The target was an HTH dtxR-type domain-containing protein from the Terrabacteria group, possibly a single domain of it.

Target sequence: MQIHESAEDYLEKILMLREENGHVRSVEIANAMGYSKPSISIAMKHLRENGLVRMDTENFIYLTEEGEAIASRIYDRHQTLTQLFVKLGVPSDIAERDACKVEHDLSPESFAALKECSRRL

Starting nanobody (VHH), numbered sequentially along the chain: QVQLVESGGGLVQAGGSLRLSCAASGSTSRIGNMGWYRQAPGKQREVVATSGRYRGDKYADSVKGRFTISRDNDKNTVDLQMNNLKPEDTADYYCRARQVLYEEPAKIYWGQGTQVTVSS

Backbone model:
């Protein structure tokens, strides 16, 4: 099982919630992703153990430099693929959902090619 | 420590244009979100437009189509082009920046403001 895909989704969500609110707590992640509190607790523990996030004494969640690098990379893929699908005529809700399915799997070479193609459209 | 300096305010006739500029100086690494807010006399400060690294540009409904935010990430500046100005746009305009730090709470900075007055 590829743990990185699930971890990458959490990191991307943390990045987006930080952009929206300036801060992130585990309850906001749970609400945004529709997951249970125990599931989020397990995921955050895993992210902490891998050095990707830190939690403070008030349960705010912060990205480490390594965590942010991963989150930013996946965010770029998500935005690029979503916009490509929209340019090709896919409705935005479907485009975003399908971008989520694809964004973890592309080689850097294939993603770079798709990004270039999207810029020309 | 980040300092924000606004410029470009002044008096303008209704229908006119102004361009506000905000420059960030000091320890400006990792400024993620910058934007413009305004406060008219007797009113609460409200968002006008923001530019983020991940959410793009956002505008208040009252200024859409008339105002354009633009940002230079290399210089850490954010400008607000205000066209077709109306008397209700009269306010003090404030620059705001959010500095994102690794493993720490973000820091919020405000400029001192620049006055815009739109006469009828």
């Amino acid at each position: 099982m590829q743990i990185h895909e699930s971890a990458e989704d959490y990191l991307e969500k943390i990045l987006m919630l930080r952009e929206e609110n300036g801060h992130v707590r585990s309850v906001e992640i749970a609400n945004a992703m529709g997951y249970s509190k125990p599931s989020i607790s397990i995921a955050m523990k895993h992210l902490r153990e891998n050095g990707l996030v830190r939690m403070d004494t008030e349960n705010f969640i912060y990205l480490t430099e390594e965590g942010e690098a991963i989150a930013s990379r996946i965010y770029d893929r998500h935005q690029t693929l979503t916009q490509l699908f929209v340019k090709l005529g896919v409705p935005s809700d479907i485009a975003e959902r399908d971008a989520c399915k694809v964004e973890h799997d592309l080689s850097p070479e294939s993603f770079a090619a798709l990004k270039e193609c999207s810029r020309r459209l | 420590q980040v300092q924000l300096v606004e410029s470009g305010g002044g008096l303008v006739q209704a229908g006119g244009s102004l361009r506000l500029s905000c420059a960030a100086s000091g320890s400006t690494s990792r400024i993620g979100n910058m934007g413009w807010y305004r406060q008219a006399p007797g009113k609460q400060r409200e968002v006008v437009a923001t530019s983020g690294r991940y959410r793009g540009d956002k505008y208040a409904d009252s200024v859409k189509g008339r105002f354009t935010i633009s940002r230079d990430n290399d210089k850490n500046t954010v400008d607000l082009q205000m066209n077709n100005l109306k008397p209700e746009d009269t306010a003090d305009y404030y620059c705001r920046a959010r500095q994102v730090l690794y493993e720490e709470p973000a820091k919020i900075y405000w400029g001192q403001g620049t006055q815009v007055t739109v006469s009828s």

None of these binders was made or assayed, and all structures and binding effects are computed predictions.

The first step introduced Glu104Val into CDR3 of the nanobody, and predicted affinity fell. Glu104 had only grazed target Arg54 and Tyr62, yet the valine variant could not be placed on the target with confidence. Such light contact did not explain the loss, although a negative charge near the arginine may have been useful. The starting design remained the running best.

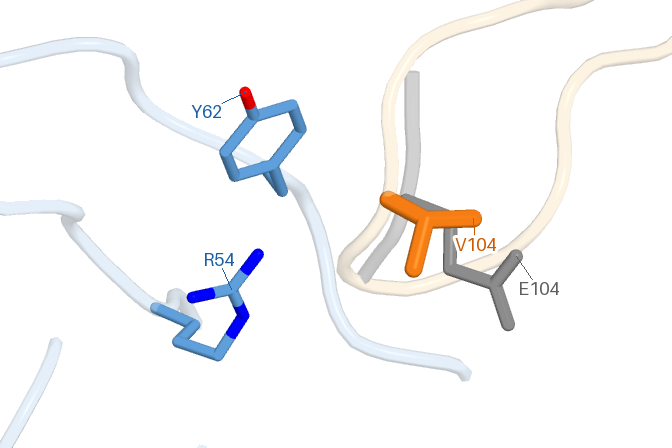
Glu104Val beside target Arg54 and Tyr62, with the old side chain in gray, the new one in orange and target residues in blue. Dashes in these pictures mark polar contacts in a single prediction; the discussion ignores those that don't recur across predictions.

Val100Ile, also in CDR3, was predicted to diminish binding. Val100 had rested against target Arg18, and no reliable binding mode was found once it was replaced. Isoleucine is only one carbon larger, which suggested that this site had little tolerance for added hydrocarbon bulk. Valine was kept.

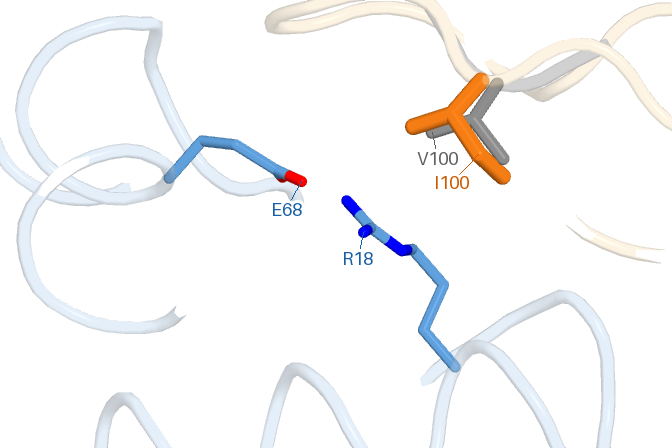
Val100Ile with target Arg18 and Glu68.

With the CDR3 mutation Glu103Gln, predicted affinity was lower, and the mutation was dropped. Glu103 had packed against target Thr64 and used its main chain to hydrogen-bond with target Arg54 and the backbone of Leu63, both in strands. Glutamine could in principle make the same main-chain bonds, but the variant's placement was uncertain. Since the two side chains are nearly identical in shape, the lost negative charge near target Arg54 was a plausible cause, although no salt bridge had been modelled there.

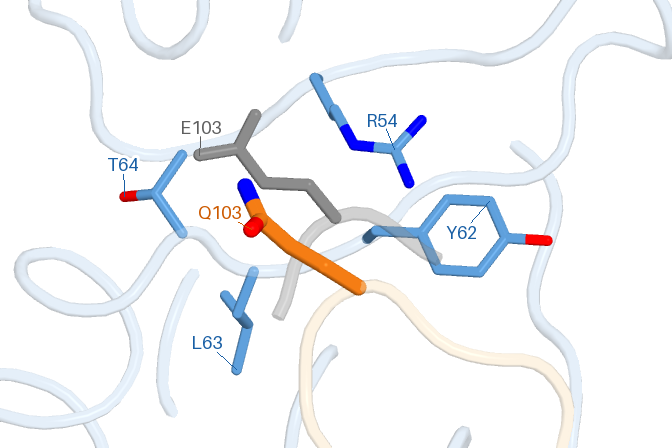
Glu103Gln with target Arg54, Tyr62, Leu63 and Thr64.

The next step combined Asn33Ser in CDR1 with Val100Arg and Glu104Val in CDR3. This variant was predicted to bind much more weakly and was set aside. It had no dependable pose in which to compare the earlier contacts: Asn33 brushing target Glu19, Val100 lying on Arg18, and Glu104 skimming Arg54 and Tyr62. Glu104Val had already been unfavorable alone, and a long, positive side chain beside target Arg18 may have added crowding and repulsion, but the contributions could not be separated.

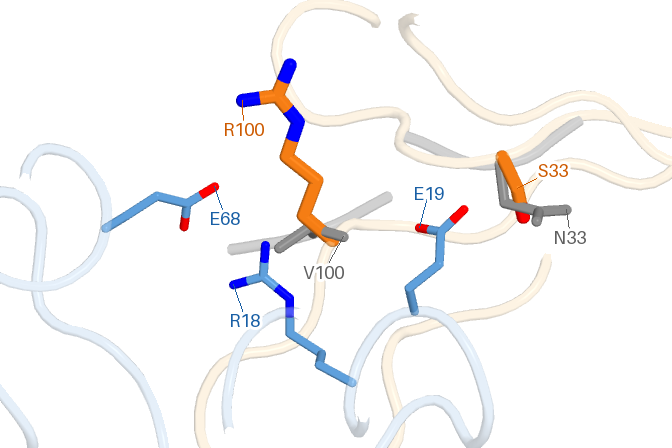
Val100Arg and Asn33Ser, laid onto the earlier design's pose, with target Arg18, Glu19 and Glu68.

Asn33Leu, in CDR1, was predicted to boost binding greatly, and the variant became the running best. Leucine made only marginal contact with target Glu19, just as asparagine had, so the direct contact did not account for the gain. The difference appeared in CDR3, where Arg98, already hydrogen-bonded to the backbone of target Glu19, now also bonded to the backbone of Arg18. Leucine may therefore have acted indirectly, by helping to position the neighboring loop.

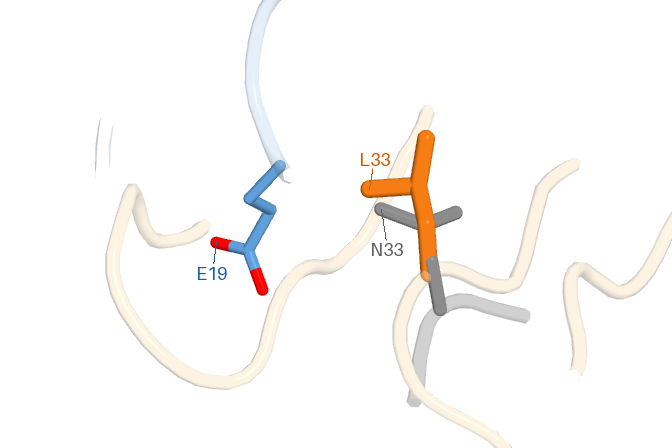
Asn33Leu with target Glu19.

On the Leu33 background, Tyr54Gln was introduced into CDR2, and predicted affinity fell sharply. Tyr54 had packed against the helical target residues Leu15, Glu19 and Tyr75, with its main chain hydrogen-bonded to the latter two. The glutamine variant gave no trustworthy model of the complex. A flexible, polar amide was probably a poor cover for the nonpolar surface offered by the target's leucine and tyrosine. The running best was unchanged.

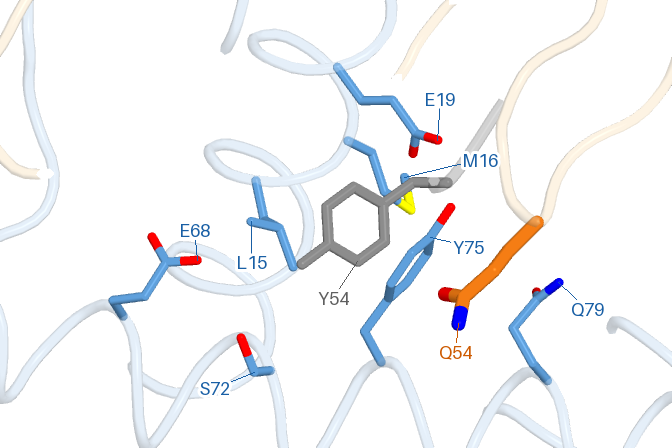
Tyr54Gln with target Leu15, Met16, Glu19, Ser72 and Tyr75.

The CDR3 mutation Tyr102Val made the modelled interface deteriorate greatly and was not retained. Tyr102 had lain across target Thr64, Glu65 and Glu68, where a loop leads into a helix. With valine, the binding mode became uncertain. A short, branched side chain probably could not span the surface that the flat ring had covered.

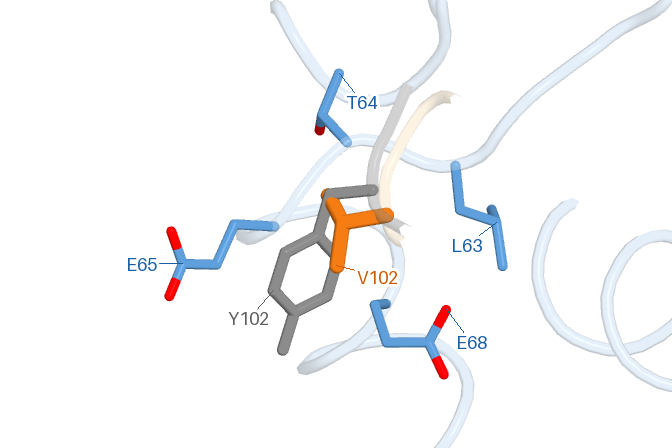
Tyr102Val with target Leu63, Thr64, Glu65 and Glu68.

Tyr102Arg was tried at the same position, and predicted affinity was much lower than for the running best. Arginine has ample reach and a charge complementary to target Glu65 and Glu68, yet no convincing pose emerged to replace the tyrosine's packing on these residues and Thr64. This suggested that the site favored a broad, rigid ring over charge pairing. Tyrosine stayed.

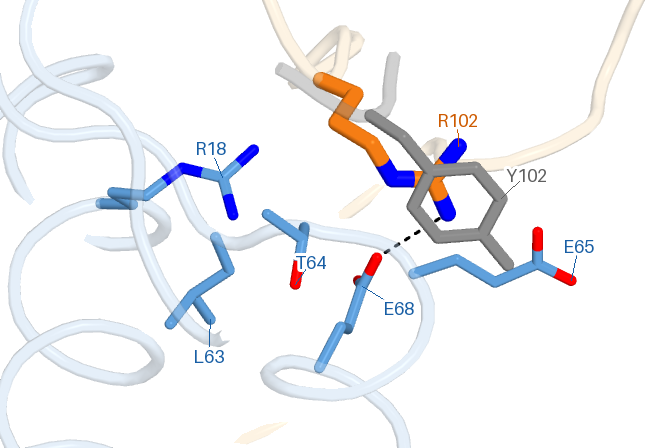
Tyr102Arg with target Arg18, Thr64, Glu65 and Glu68.

Further along CDR3, Pro105Trp was predicted to diminish binding severely and was discarded. Pro105 had sat against target Tyr62, a strand residue, whereas the tryptophan variant could not be positioned reliably. Proline both restricts the backbone and offers a compact nonpolar face to an aromatic ring. The mutation may have loosened the loop, introduced too much bulk, or both.

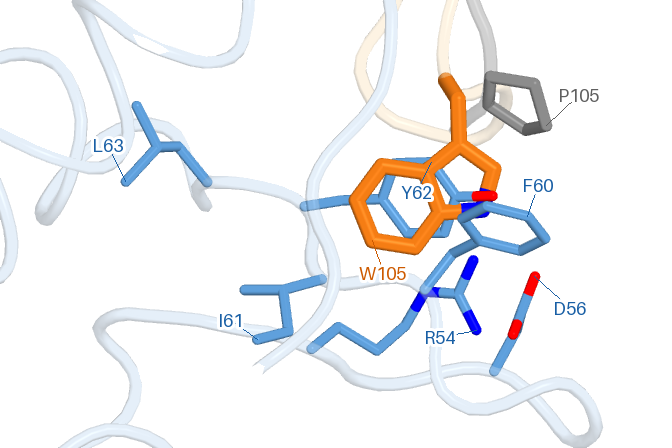
Pro105Trp, laid onto the earlier design's pose, with target Arg54, Asp56, Phe60 and Tyr62.

With Val100Asn in CDR3, predicted affinity rose, and this variant took over as the running best. Asparagine packed against target Arg18 as valine had, and no new hydrogen bond appeared, so the contacts alone did not explain the improvement. A small polar amide may have suited the surroundings of a charged arginine better than a purely nonpolar group.

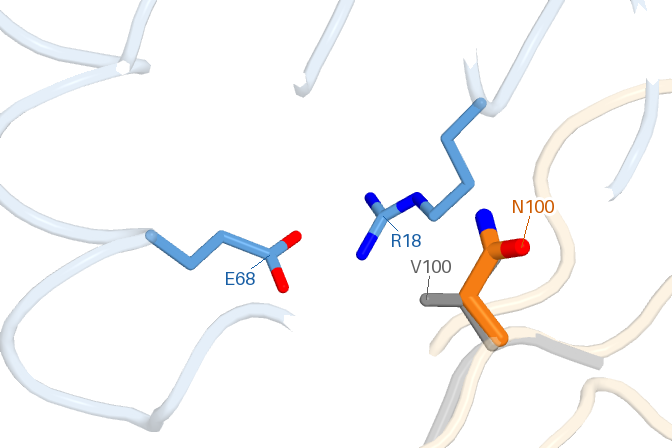
Val100Asn with target Arg18 and Glu68.

The following step changed each of the CDRs, with Arg30Tyr, Arg55Gly and Tyr102Asp. Predicted affinity fell steeply, and none of the mutations was kept. Arg30 had formed a salt bridge with target Glu68, despite lying near the like charge of Arg18. Arg55 had formed one with target Glu20, packed along Met16, Glu19 and Glu20, and hydrogen-bonded to Glu19 through its main chain. The variant, which had no credible pose, lacked both arginines and replaced the ring on target Thr64, Glu65 and Glu68 with an acid. These changes may all have reduced complementarity to a glutamate-rich surface, but none could be singled out.

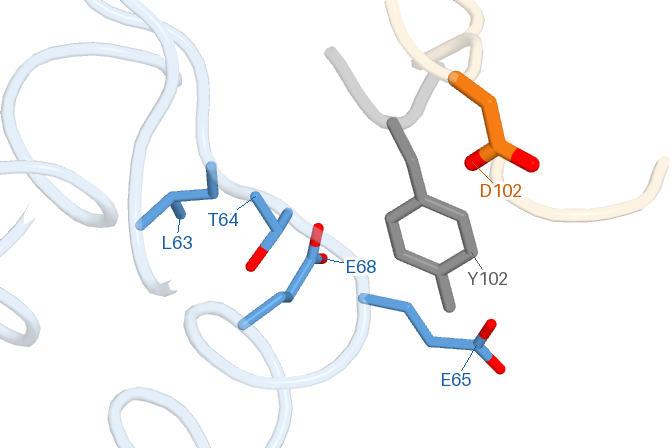
Tyr102Asp, laid onto the earlier design's pose, with target Leu63, Thr64, Glu65 and Glu68.

Tyr102Asn, Glu103Leu and Glu104Val, applied together to CDR3, gave a variant predicted to bind far more weakly, so the running best stood. Its placement on the target was unresolved. It had lost the ring that covered target Thr64, Glu65 and Glu68, the glutamate that by then packed on both Arg54 and Thr64, and the glutamate at the edge of Arg54 and Tyr62. The result agreed with the earlier single mutations at these positions, without showing which loss mattered most.

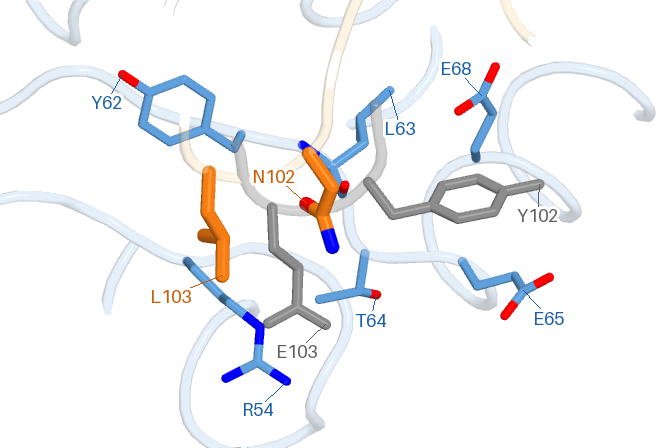
Glu103Leu and Tyr102Asn with target Arg54, Tyr62, Leu63, Thr64, Glu65 and Glu68.

For Asn100Leu, in CDR3, predicted affinity was far lower, and asparagine was retained. Asn100 had packed on target Arg18, but the leucine variant yielded no reliable complex. Leucine branches as asparagine does, but is bulkier and nonpolar. Taken with the valine and isoleucine results, this pointed to a preference for a compact side chain, ideally a polar one.

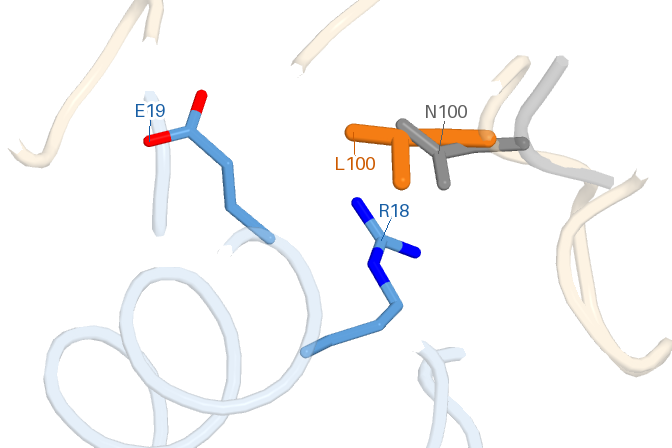
Asn100Leu with target Arg18 and Glu19.

Tyr54Ile and Arg55Thr in CDR2 were then combined with Ala106Thr in CDR3. The modelled interface improved, and all three mutations were carried into the new running best. Ile54 kept the packing on target Leu15, Glu19 and Tyr75 and extended it to Met16. Its main chain still bonded to Glu19 but no longer to Tyr75, against which binder Arg53 now packed. Thr55 gave up the arginine's salt bridge with target Glu20 and its contact with Met16, but still packed on Glu19 and Glu20, and added a side-chain hydrogen bond to Glu19 alongside the main-chain one.

In CDR3, Ala106 had made no consistent contact, whereas Thr106 packed on target Arg18 and hydrogen-bonded to the backbone of Gly22. Threonine offers both a hydroxyl and a methyl group at short range, which may have suited the two sites. The gain could not be assigned to any one mutation.

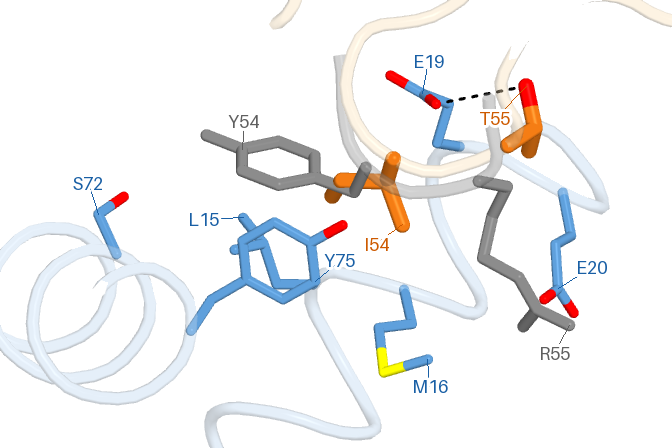
Tyr54Ile and Arg55Thr with target Leu15, Met16, Glu19, Glu20, Ser72 and Tyr75.

On this background, the CDR3 mutation Tyr102Leu was predicted to diminish binding greatly and was rejected. Leucine still packed against target Glu65 and Glu68 but lost Thr64, and the adjacent binder Glu103 no longer packed on target Arg54. Hydrophobicity alone thus seemed insufficient. The broader tyrosine ring probably covered more of the site and helped to seat the next residue of the loop.

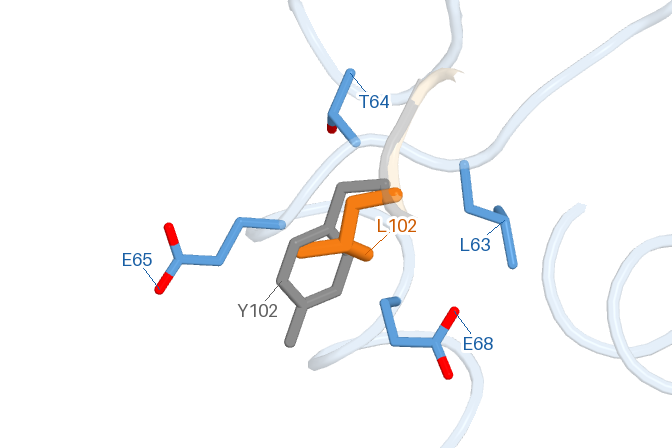
Tyr102Leu with target Leu63, Thr64, Glu65 and Glu68.

When Ile54Trp was introduced into CDR2, predicted affinity fell, and isoleucine was kept. Tryptophan packed on target Leu15, Glu19 and Tyr75, retained the main-chain hydrogen bond to Glu19 and restored the one to Tyr75. However, it lost contact with target Met16, and binder Arg53 ceased to pack on Tyr75. The pattern resembled that of the original tyrosine, suggesting that a large ring could be accommodated here but that a smaller aliphatic group allowed a closer fit.

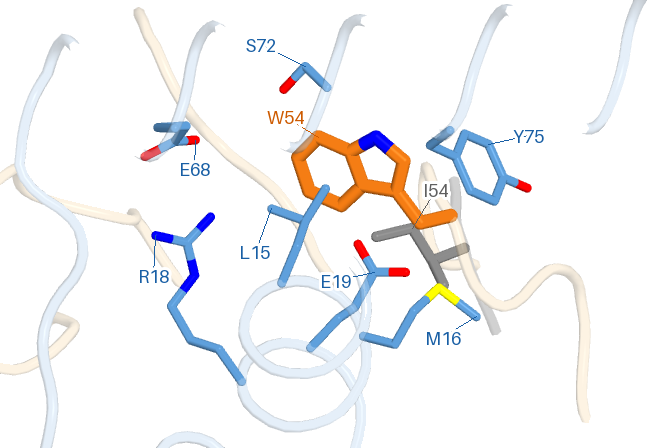
Ile54Trp with target Leu15, Met16, Glu19 and Tyr75.

A variant carrying Leu33Asp in CDR1 with Arg98Lys and Pro105Leu in CDR3 was predicted to bind much more weakly and was not adopted. Its binding mode could not be established. Leu33 had lain at the fringe of target Glu19, Pro105 had packed on Tyr62, and Arg98 had packed on Gly22 while bonding to the backbone of Arg18 and Glu19. Aspartate may have repelled the glutamate, lysine lacks arginine's spread of hydrogen-bond donors, and leucine lacks proline's rigidity. Any of these could have contributed.

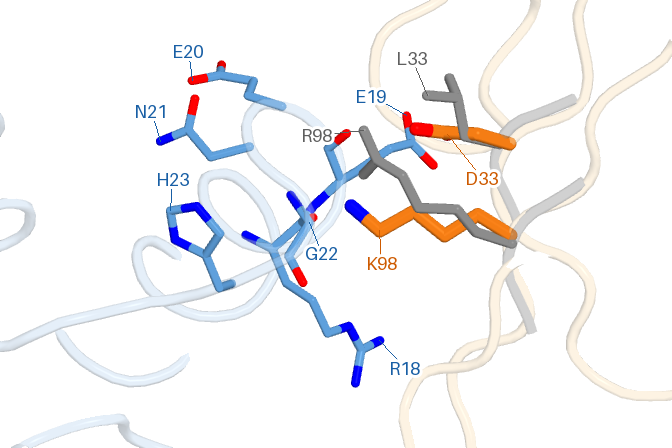
Arg98Lys and Leu33Asp, laid onto the earlier design's pose, with target Arg18, Glu19, Glu20 and Gly22.

The best design overall carried Asn33Leu, Tyr54Ile, Arg55Thr, Val100Asn and Ala106Thr. Its interface was modelled with confidence, and its predicted affinity was far higher than that of the starting nanobody.

Final sequence: QVQLVESGGGLVQAGGSLRLSCAASGSTSRIGLMGWYRQAPGKQREVVATSGRITGDKYADSVKGRFTISRDNDKNTVDLQMNNLKPEDTADYYCRARQNLYEEPTKIYWGQGTQVTVSS

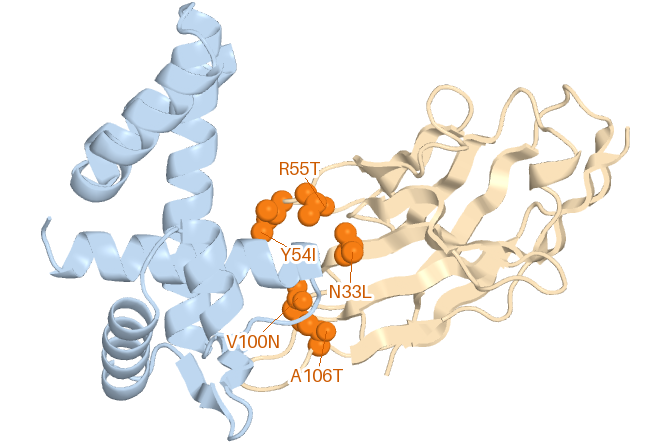
The final complex, with the target in pale blue, the binder in pale orange and side chains that differ from the start as orange spheres.

Overall, the predictions favored a binder that gripped the target around Arg18 and Glu19 while extending CDR3 across Tyr62 to Glu68. In CDR2, binder residues 53 to 55 hydrogen-bonded to target Glu19 through their main chain. Position 54 favored a hydrophobic side chain against target Leu15, Met16 and Tyr75, with isoleucine preferred to tryptophan. Around target Arg18 to Gly22, the favored arrangement had Arg98 bonding to the backbone, a small polar residue at 100 and leucine nearby at 33. Threonines at 55 and 106 supplied hydrogen bonds, although they were assessed only together with Ile54. The rest of the interface relied on the ring of Tyr102 over target Thr64, Glu65 and Glu68, on Glu103 along target Arg54 and Leu63, and on Pro105 against target Tyr62. Binder Arg30 kept a salt bridge with target Glu68 but was never varied alone.

The predictions disfavored polar glutamine at binder position 54, side chains bulkier than valine or asparagine at 100, every non-aromatic replacement tried at 102, loss of the acidic residues at 103 or 104, and bulky substitutes for proline at 105.